User: The target is a CdiI immunity protein domain-containing protein from Methylocystis echinoides, possibly just one domain of it.

Target sequence: MATPKNSPDFDMLTAFFCPYAEEIYGSIENMIDAGWEGLVEGEATRARAFIDDLLSGDYTENDLREVWRKSKAAASPFRGAIGSCRAFLTLMRDRCPESRKDP

Starting 91-residue minibinder: MSKKELSKMLRKKVEKVIEEIFKKKGRKFTESDIKVVEKYLDAIADSPIDPEGMQKIMALILEVYKMLDGDLTLEDLRKIRRAINEVLRSK

What is the site like?

Reply: It is mostly helical, with target Met12, Phe16, Tyr20, Ile24 and Tyr25 offering nonpolar surface and Asp11, Glu23, Glu37 and Glu43 supplying negative charge. The binder meets it with helices 3 and 4. All structures and outcomes here come from computation, not measurement.

User: Does Asp50→Lys/Arg78→His/Arg81→Lys in the binder favour or disfavour binding?

Reply: It is predicted to disfavour binding strongly, so the start remains the running best. Originally, binder Arg78 forms a salt bridge with target Glu37, Arg81 meets target Phe16 and the Ala34 backbone, and Asp50 grazes target Met12. The candidate cannot be placed reliably, leaving the cause open.

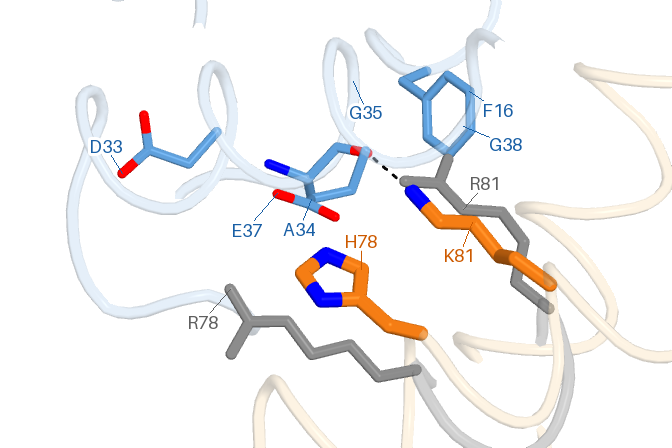
Arg81→Lys and Arg78→His near target Phe16, Ala34 and Glu37, with old side chains gray, new ones orange and target residues blue. Throughout, dashed lines are the polar contacts of just the one model drawn; some don't hold up in repeat predictions, and the text doesn't count them.

User: What would Pro51→Ala/Arg81→Gln do to target engagement?

Reply: Probably strengthen it, making this the running best. In helix 3, Ala51 keeps proline's contacts with target Asp11 and Lys72 but loses Pro8 and Met12. In helix 4, Gln81 retains the target Phe16 contact and Ala34 backbone hydrogen bond, and now rests against Ala34. Alanine may suit the helix, and neutral glutamine the partly nonpolar surroundings, but their effects are not separated.

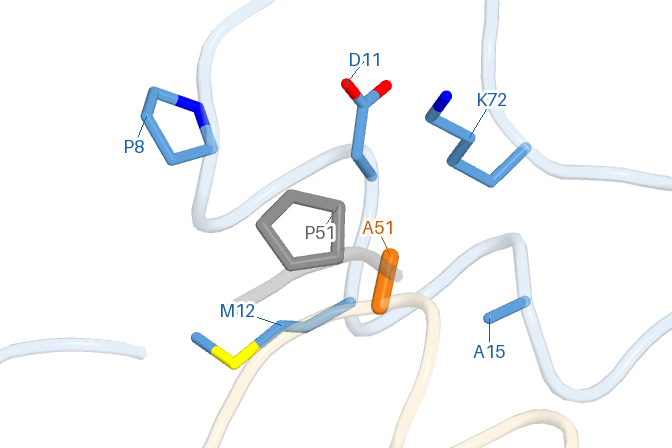
Pro51→Ala beside target Pro8, Asp11, Met12 and Lys72.

User: Relative to the running best, is Glu20→Lys/Glu31→Pro/Leu62→His tighter or looser?

Reply: Tighter, by prediction, and all three carry forward. Binder Leu62 touches target Ile24, whereas His62 also reaches target Tyr20, perhaps because the two rings fit together. Binder Gln81 gains a hydrogen bond to target Tyr25. Positions 20 and 31 make no lasting contact, though they could contribute indirectly.

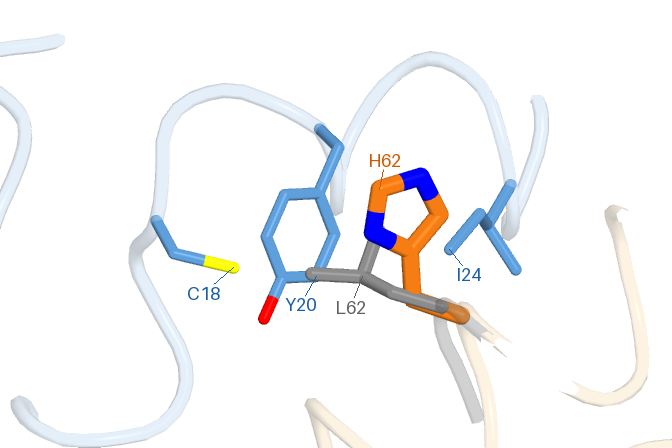
Leu62→His beside target Tyr20 and Ile24.

User: Does Val17→Thr/Asp50→Thr help or hinder binding?

Reply: Neither, in the prediction, so the running best stands. Binder position 17 stays out of contact, and loop position 50 skims target Met12 either way. Binder Glu52 gains a salt bridge to target Lys72, while Gln81 loses its bond to target Tyr25.

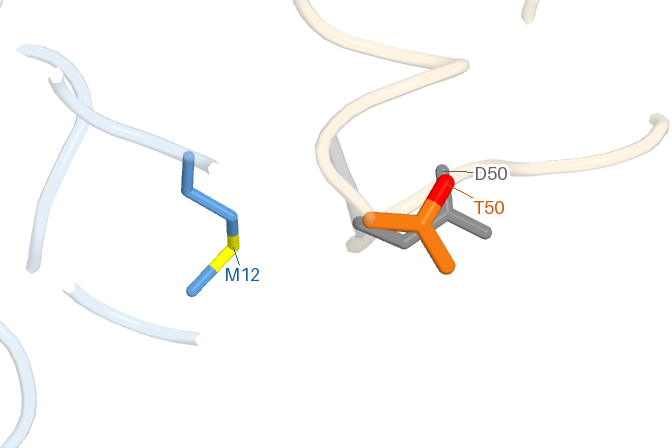
Asp50→Thr near target Met12.

User: Predict the consequence of Ile61→Ser/Leu77→Ala.

Reply: Probably much weaker engagement, and it is set aside. Binder Ile61 and Leu77 both lie against target Ile24, with Leu77 also meeting Tyr25. Ser61 hardly reaches Ile24, and Ala77 keeps only Tyr25. Shrinking both side chains likely leaves this hydrophobic patch poorly covered.

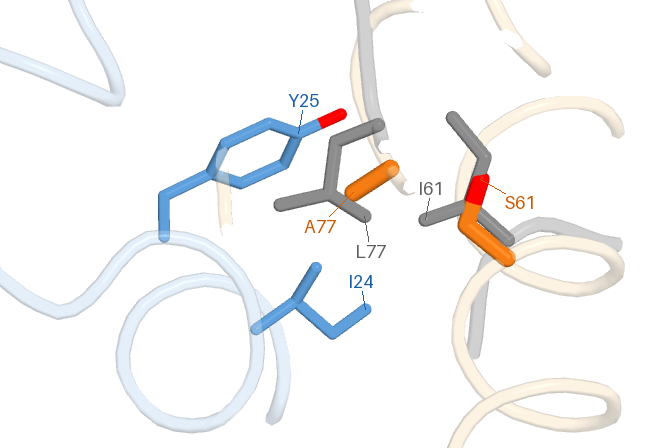
Leu77→Ala and Ile61→Ser beside target Ile24 and Tyr25.

User: Is His62→Asp/Arg78→Gln/Gln81→Tyr a tighter or a looser binder?

Reply: Far looser, as modelled, so it is dropped. Asp62 hydrogen-bonds to target Tyr20 but gives up Ile24. Tyr81 keeps target Phe16 but trades glutamine's bonds to Tyr25 and Ala34 for one to the Gly38 backbone. Position 78 only brushes target Glu37 in either form. Added charge near nonpolar surface and a bulkier residue 81 are both plausible costs.

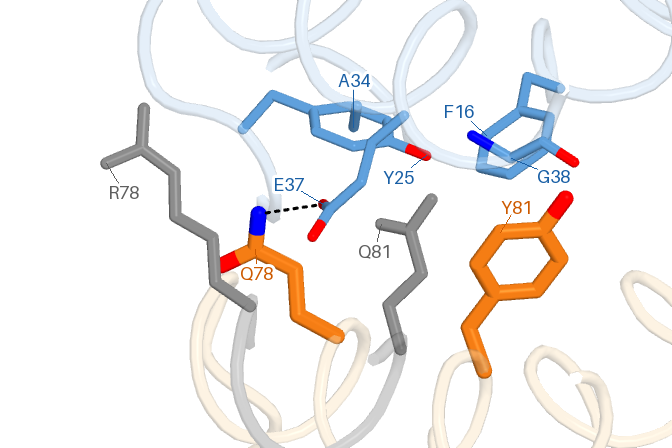
Gln81→Tyr and Arg78→Gln near target Phe16, Tyr25, Ala34, Glu37 and Gly38.

User: Does Lys3→Glu/Asp50→Thr/Lys79→Glu favour binding?

Reply: It is predicted to make little difference and is not kept. Both charge reversals lie outside the interface, and Thr50, like aspartate, only grazes target Met12. The bridge from binder Glu52 to target Lys72 reappears without evident benefit.

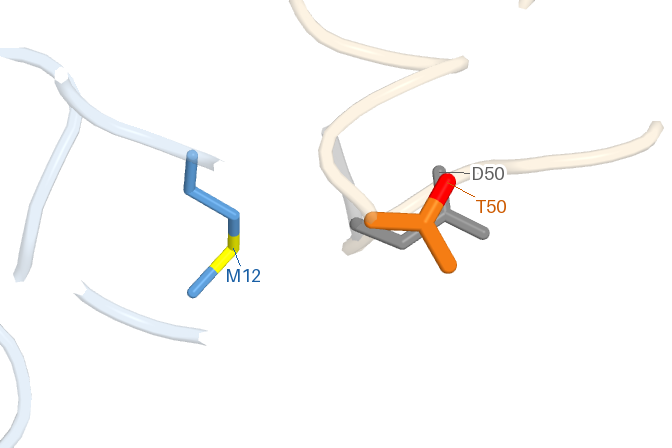
Asp50→Thr beside target Met12.

User: What follows for engagement from Gln81→Ile/Arg89→Glu?

Reply: Probably a large loss, leaving the running best unchanged. No dependable complex emerges. Isoleucine cannot make Gln81's side-chain hydrogen bonds. Binder Arg89 normally touches target Val40, bonds to the Gly38 backbone and pairs with Glu43, which a glutamate might instead repel.

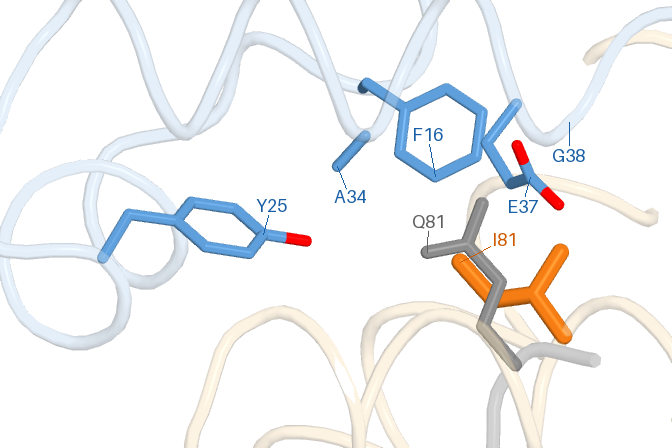
Gln81→Ile among target Phe16, Tyr25 and Ala34.

User: Would Ile61→Tyr/His62→Tyr/Gln81→Tyr bind more tightly or more loosely?

Reply: More loosely, the prediction says, so it is passed over. Tyr62 preserves histidine's contacts with target Tyr20 and Ile24, but Tyr61 makes only glancing contact where isoleucine sits against Ile24. Tyr81 leaves target Phe16, Tyr25 and Ala34 for Gly38. Larger rings apparently do not ensure a closer fit.

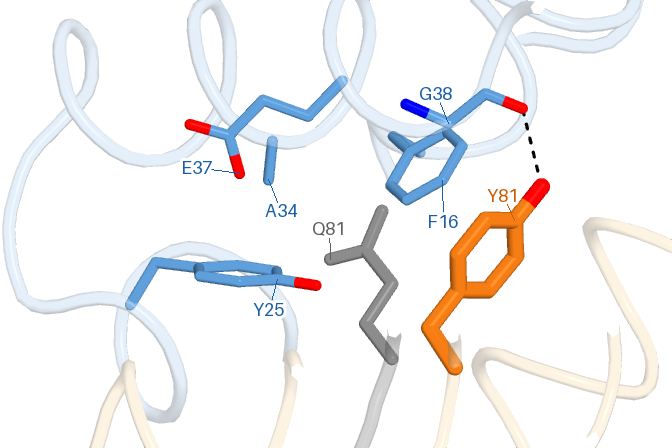
Gln81→Tyr near target Phe16, Tyr25, Ala34 and Gly38.

User: Does Leu74→Glu/Asn85→Leu/Arg89→Asn favour or disfavour binding?

Reply: It heavily disfavours predicted binding and is discarded. Glu74 hydrogen-bonds to target Asn30 but loses leucine's contact with Tyr25, while Leu85 settles closer to target Gly38. Short, neutral Asn89 forfeits arginine's links to target Gly38 and Glu43 and scarcely reaches Val40. Those losses seem to outweigh the gains.

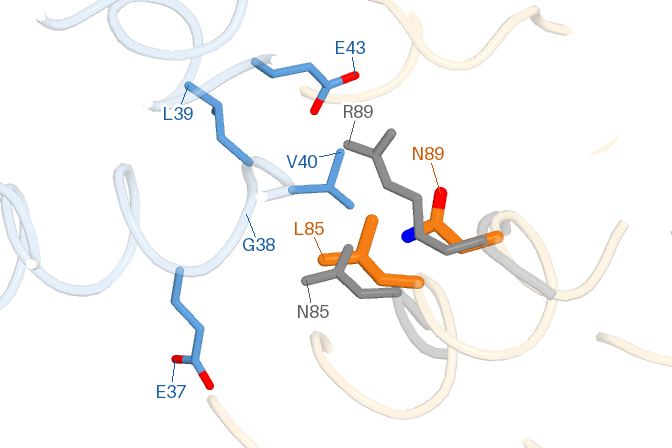
Arg89→Asn and Asn85→Leu near target Gly38, Val40 and Glu43.

User: Predict the effect of Asp42→Gln/Gln81→Asn.

Reply: Probably no change in engagement, so the running best stays. Binder position 42 makes no steady contact. Asn81 keeps the hydrogen bond to target Tyr25 while losing Phe16 and Ala34, suggesting that a shorter amide can serve here.

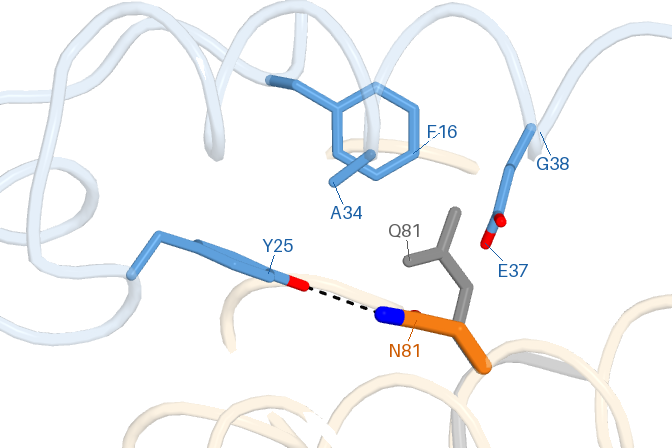
Gln81→Asn near target Phe16, Tyr25 and Ala34.

User: Is Ala59→Gln/Asp69→Asn/Glu86→Arg tighter or looser?

Reply: Predicted tighter, and it becomes the running best. The contacts do not explain this: position 59 still just skims target Tyr20, positions 69 and 86 stay clear, and binder Gln81 loses its target Tyr25 bond and close fit against Ala34. A less negative binder might suit the acidic site.

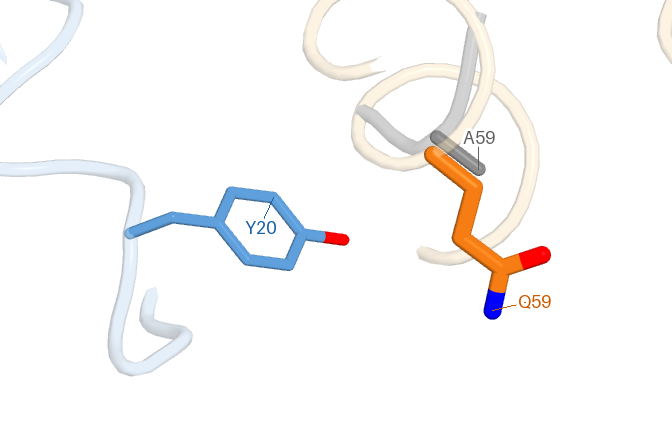
Ala59→Gln beside target Tyr20.

User: How does Met9→Phe/Asp42→Gln/Asp50→Thr bear on binding?

Reply: It favours binding in the prediction, and all three carry forward. Positions 9 and 42 remain outside the interface, and position 50 still brushes target Met12. Binder Gln81 regains its target Tyr25 bond and Ala34 contact. Gln42 and Thr50 each appear in earlier neutral candidates, but Phe9 is never tested alone, so the source of the gain is uncertain.

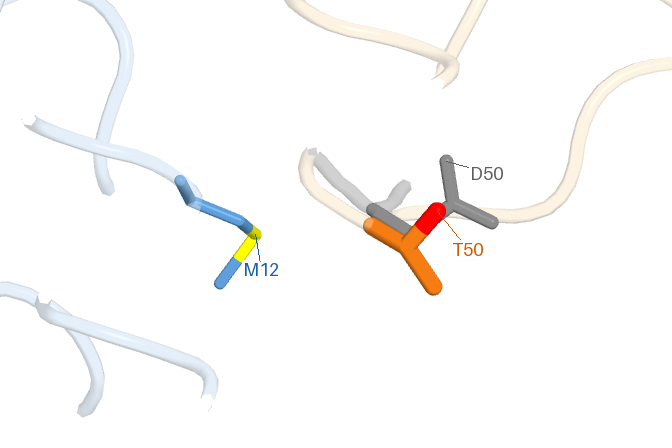
Asp50→Thr next to target Met12.

User: What is the consequence of Ala51→Lys/His62→Ser/Gln81→Lys?

Reply: Probably far weaker engagement, so it is not adopted. Its placement is unreliable, but the earlier contacts suggest possible reasons. Lys51 could crowd target Asp11 and Lys72, Ser62 lacks the ring that meets target Tyr20 and Ile24, and Lys81 removes the amide bonded to target Tyr25 and Ala34.

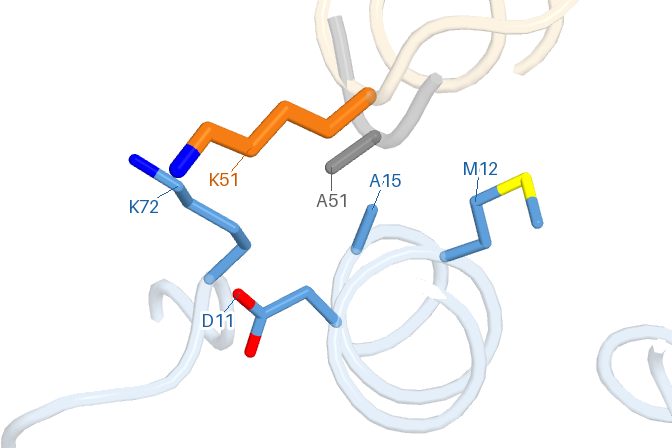
Ala51→Lys, laid onto the earlier design's pose, near target Asp11 and Lys72.

User: Is Ala51→Leu/Gln81→Glu/Arg89→Ala tighter or looser than the running best?

Reply: Much looser by prediction, and it is left behind. With no trustworthy arrangement, the causes are conjecture. Leu51 adds bulk near target Asp11 and Lys72, Glu81 cannot ordinarily donate a hydrogen bond to the target Ala34 backbone, and Ala89 cannot pair with target Glu43.

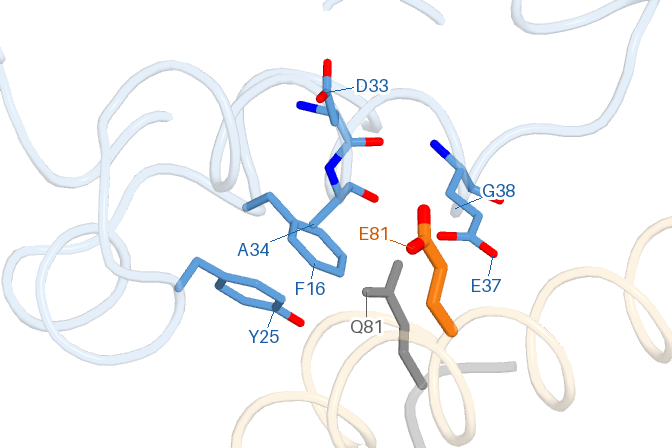
Gln81→Glu, laid onto the earlier design's pose, near target Phe16, Tyr25, Ala34 and Glu37.

User: Does Ala51→Asn/Gln55→Glu/Tyr65→Gly favour or disfavour binding?

Reply: It is expected to disfavour binding sharply, so the running best holds. The candidate finds no convincing position on the target. Asn51 enlarges the residue facing target Asp11 and Lys72. Glu55 may break glutamine's bond to the target Lys72 backbone, and Gly65 removes a tyrosine that covers target Ile24 and bonds to Glu23.

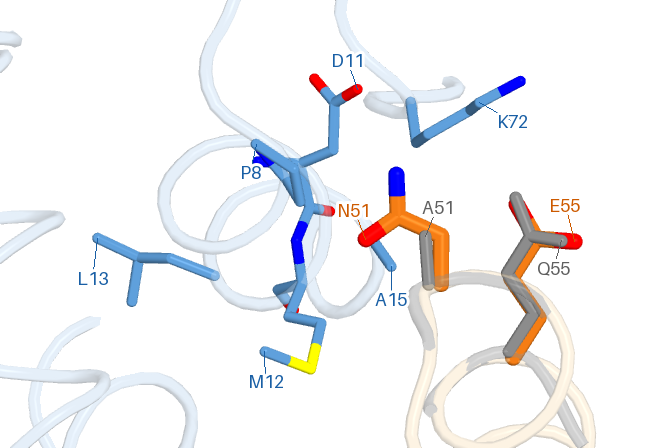
Ala51→Asn and Gln55→Glu, laid onto the earlier design's pose, near target Asp11, Ala15 and Lys72.

User: Predict what Leu74→Trp/Gln81→Tyr does to engagement.

Reply: It probably weakens it greatly and is not retained. Trp74 adds target Tyr25 to leucine's Asn30 contact, but Tyr81 again exchanges target Tyr25 and Ala34 for Gly38. Binder Met58 also loses target Tyr20 and Ala21, hinting that the added bulk shifts helix 3.

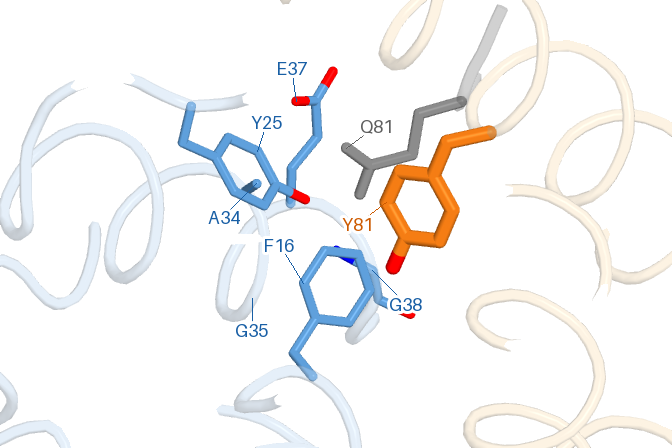
Gln81→Tyr among target Phe16, Tyr25, Ala34 and Gly38.

User: Which design comes out best overall?

Reply: The one combining Pro51→Ala/Arg81→Gln, Glu20→Lys/Glu31→Pro/Leu62→His, Ala59→Gln/Asp69→Asn/Glu86→Arg and Met9→Phe/Asp42→Gln/Asp50→Thr. It is predicted to bind far better than the start, with a confidently modelled interface.

Final sequence: MSKKELSKFLRKKVEKVIEKIFKKKGRKFTPSDIKVVEKYLQAIADSPITAEGMQKIMQLIHEVYKMLNGDLTLEDLRKIQRAINRVLRSK

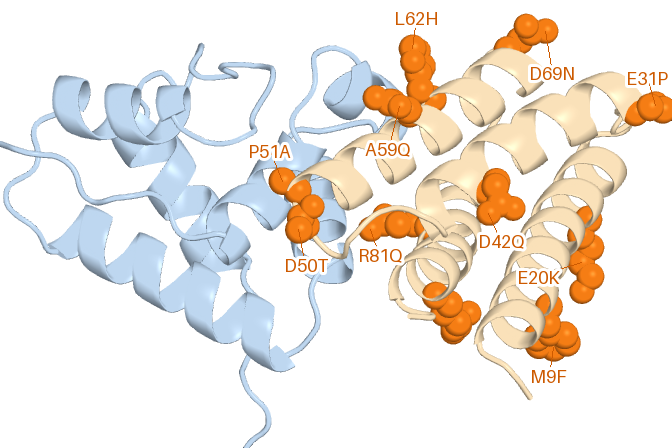
The final complex, with the target pale blue, the binder pale orange and side chains that differ from the start as orange spheres.

User: What does this target want from a binder?

Reply: The predictions favour a hydrophobic centre, with binder Met54 on target Met12, Met58 across target Phe16, Tyr20, Ala21 and Tyr25, and Ile61 and Leu77 on target Ile24. Binder rings at 62 and 65 adjoin it, with small Ala51 at one edge and Leu74 against target Asn30.

They also favour a neutral amide at binder position 81 near target Tyr25, Gln55 bonded to the target Lys72 backbone, and binder Arg82 and Arg89 paired with target Glu37 and Glu43.

Since replacements come in groups, the cautions are inferences. The predictions argue against shrinking 61 and 77 together, stripping the rings from 62 or 65, replacing Ala51 with lysine, leucine or asparagine, putting tyrosine, lysine, isoleucine or glutamate at 81, and giving up Arg89.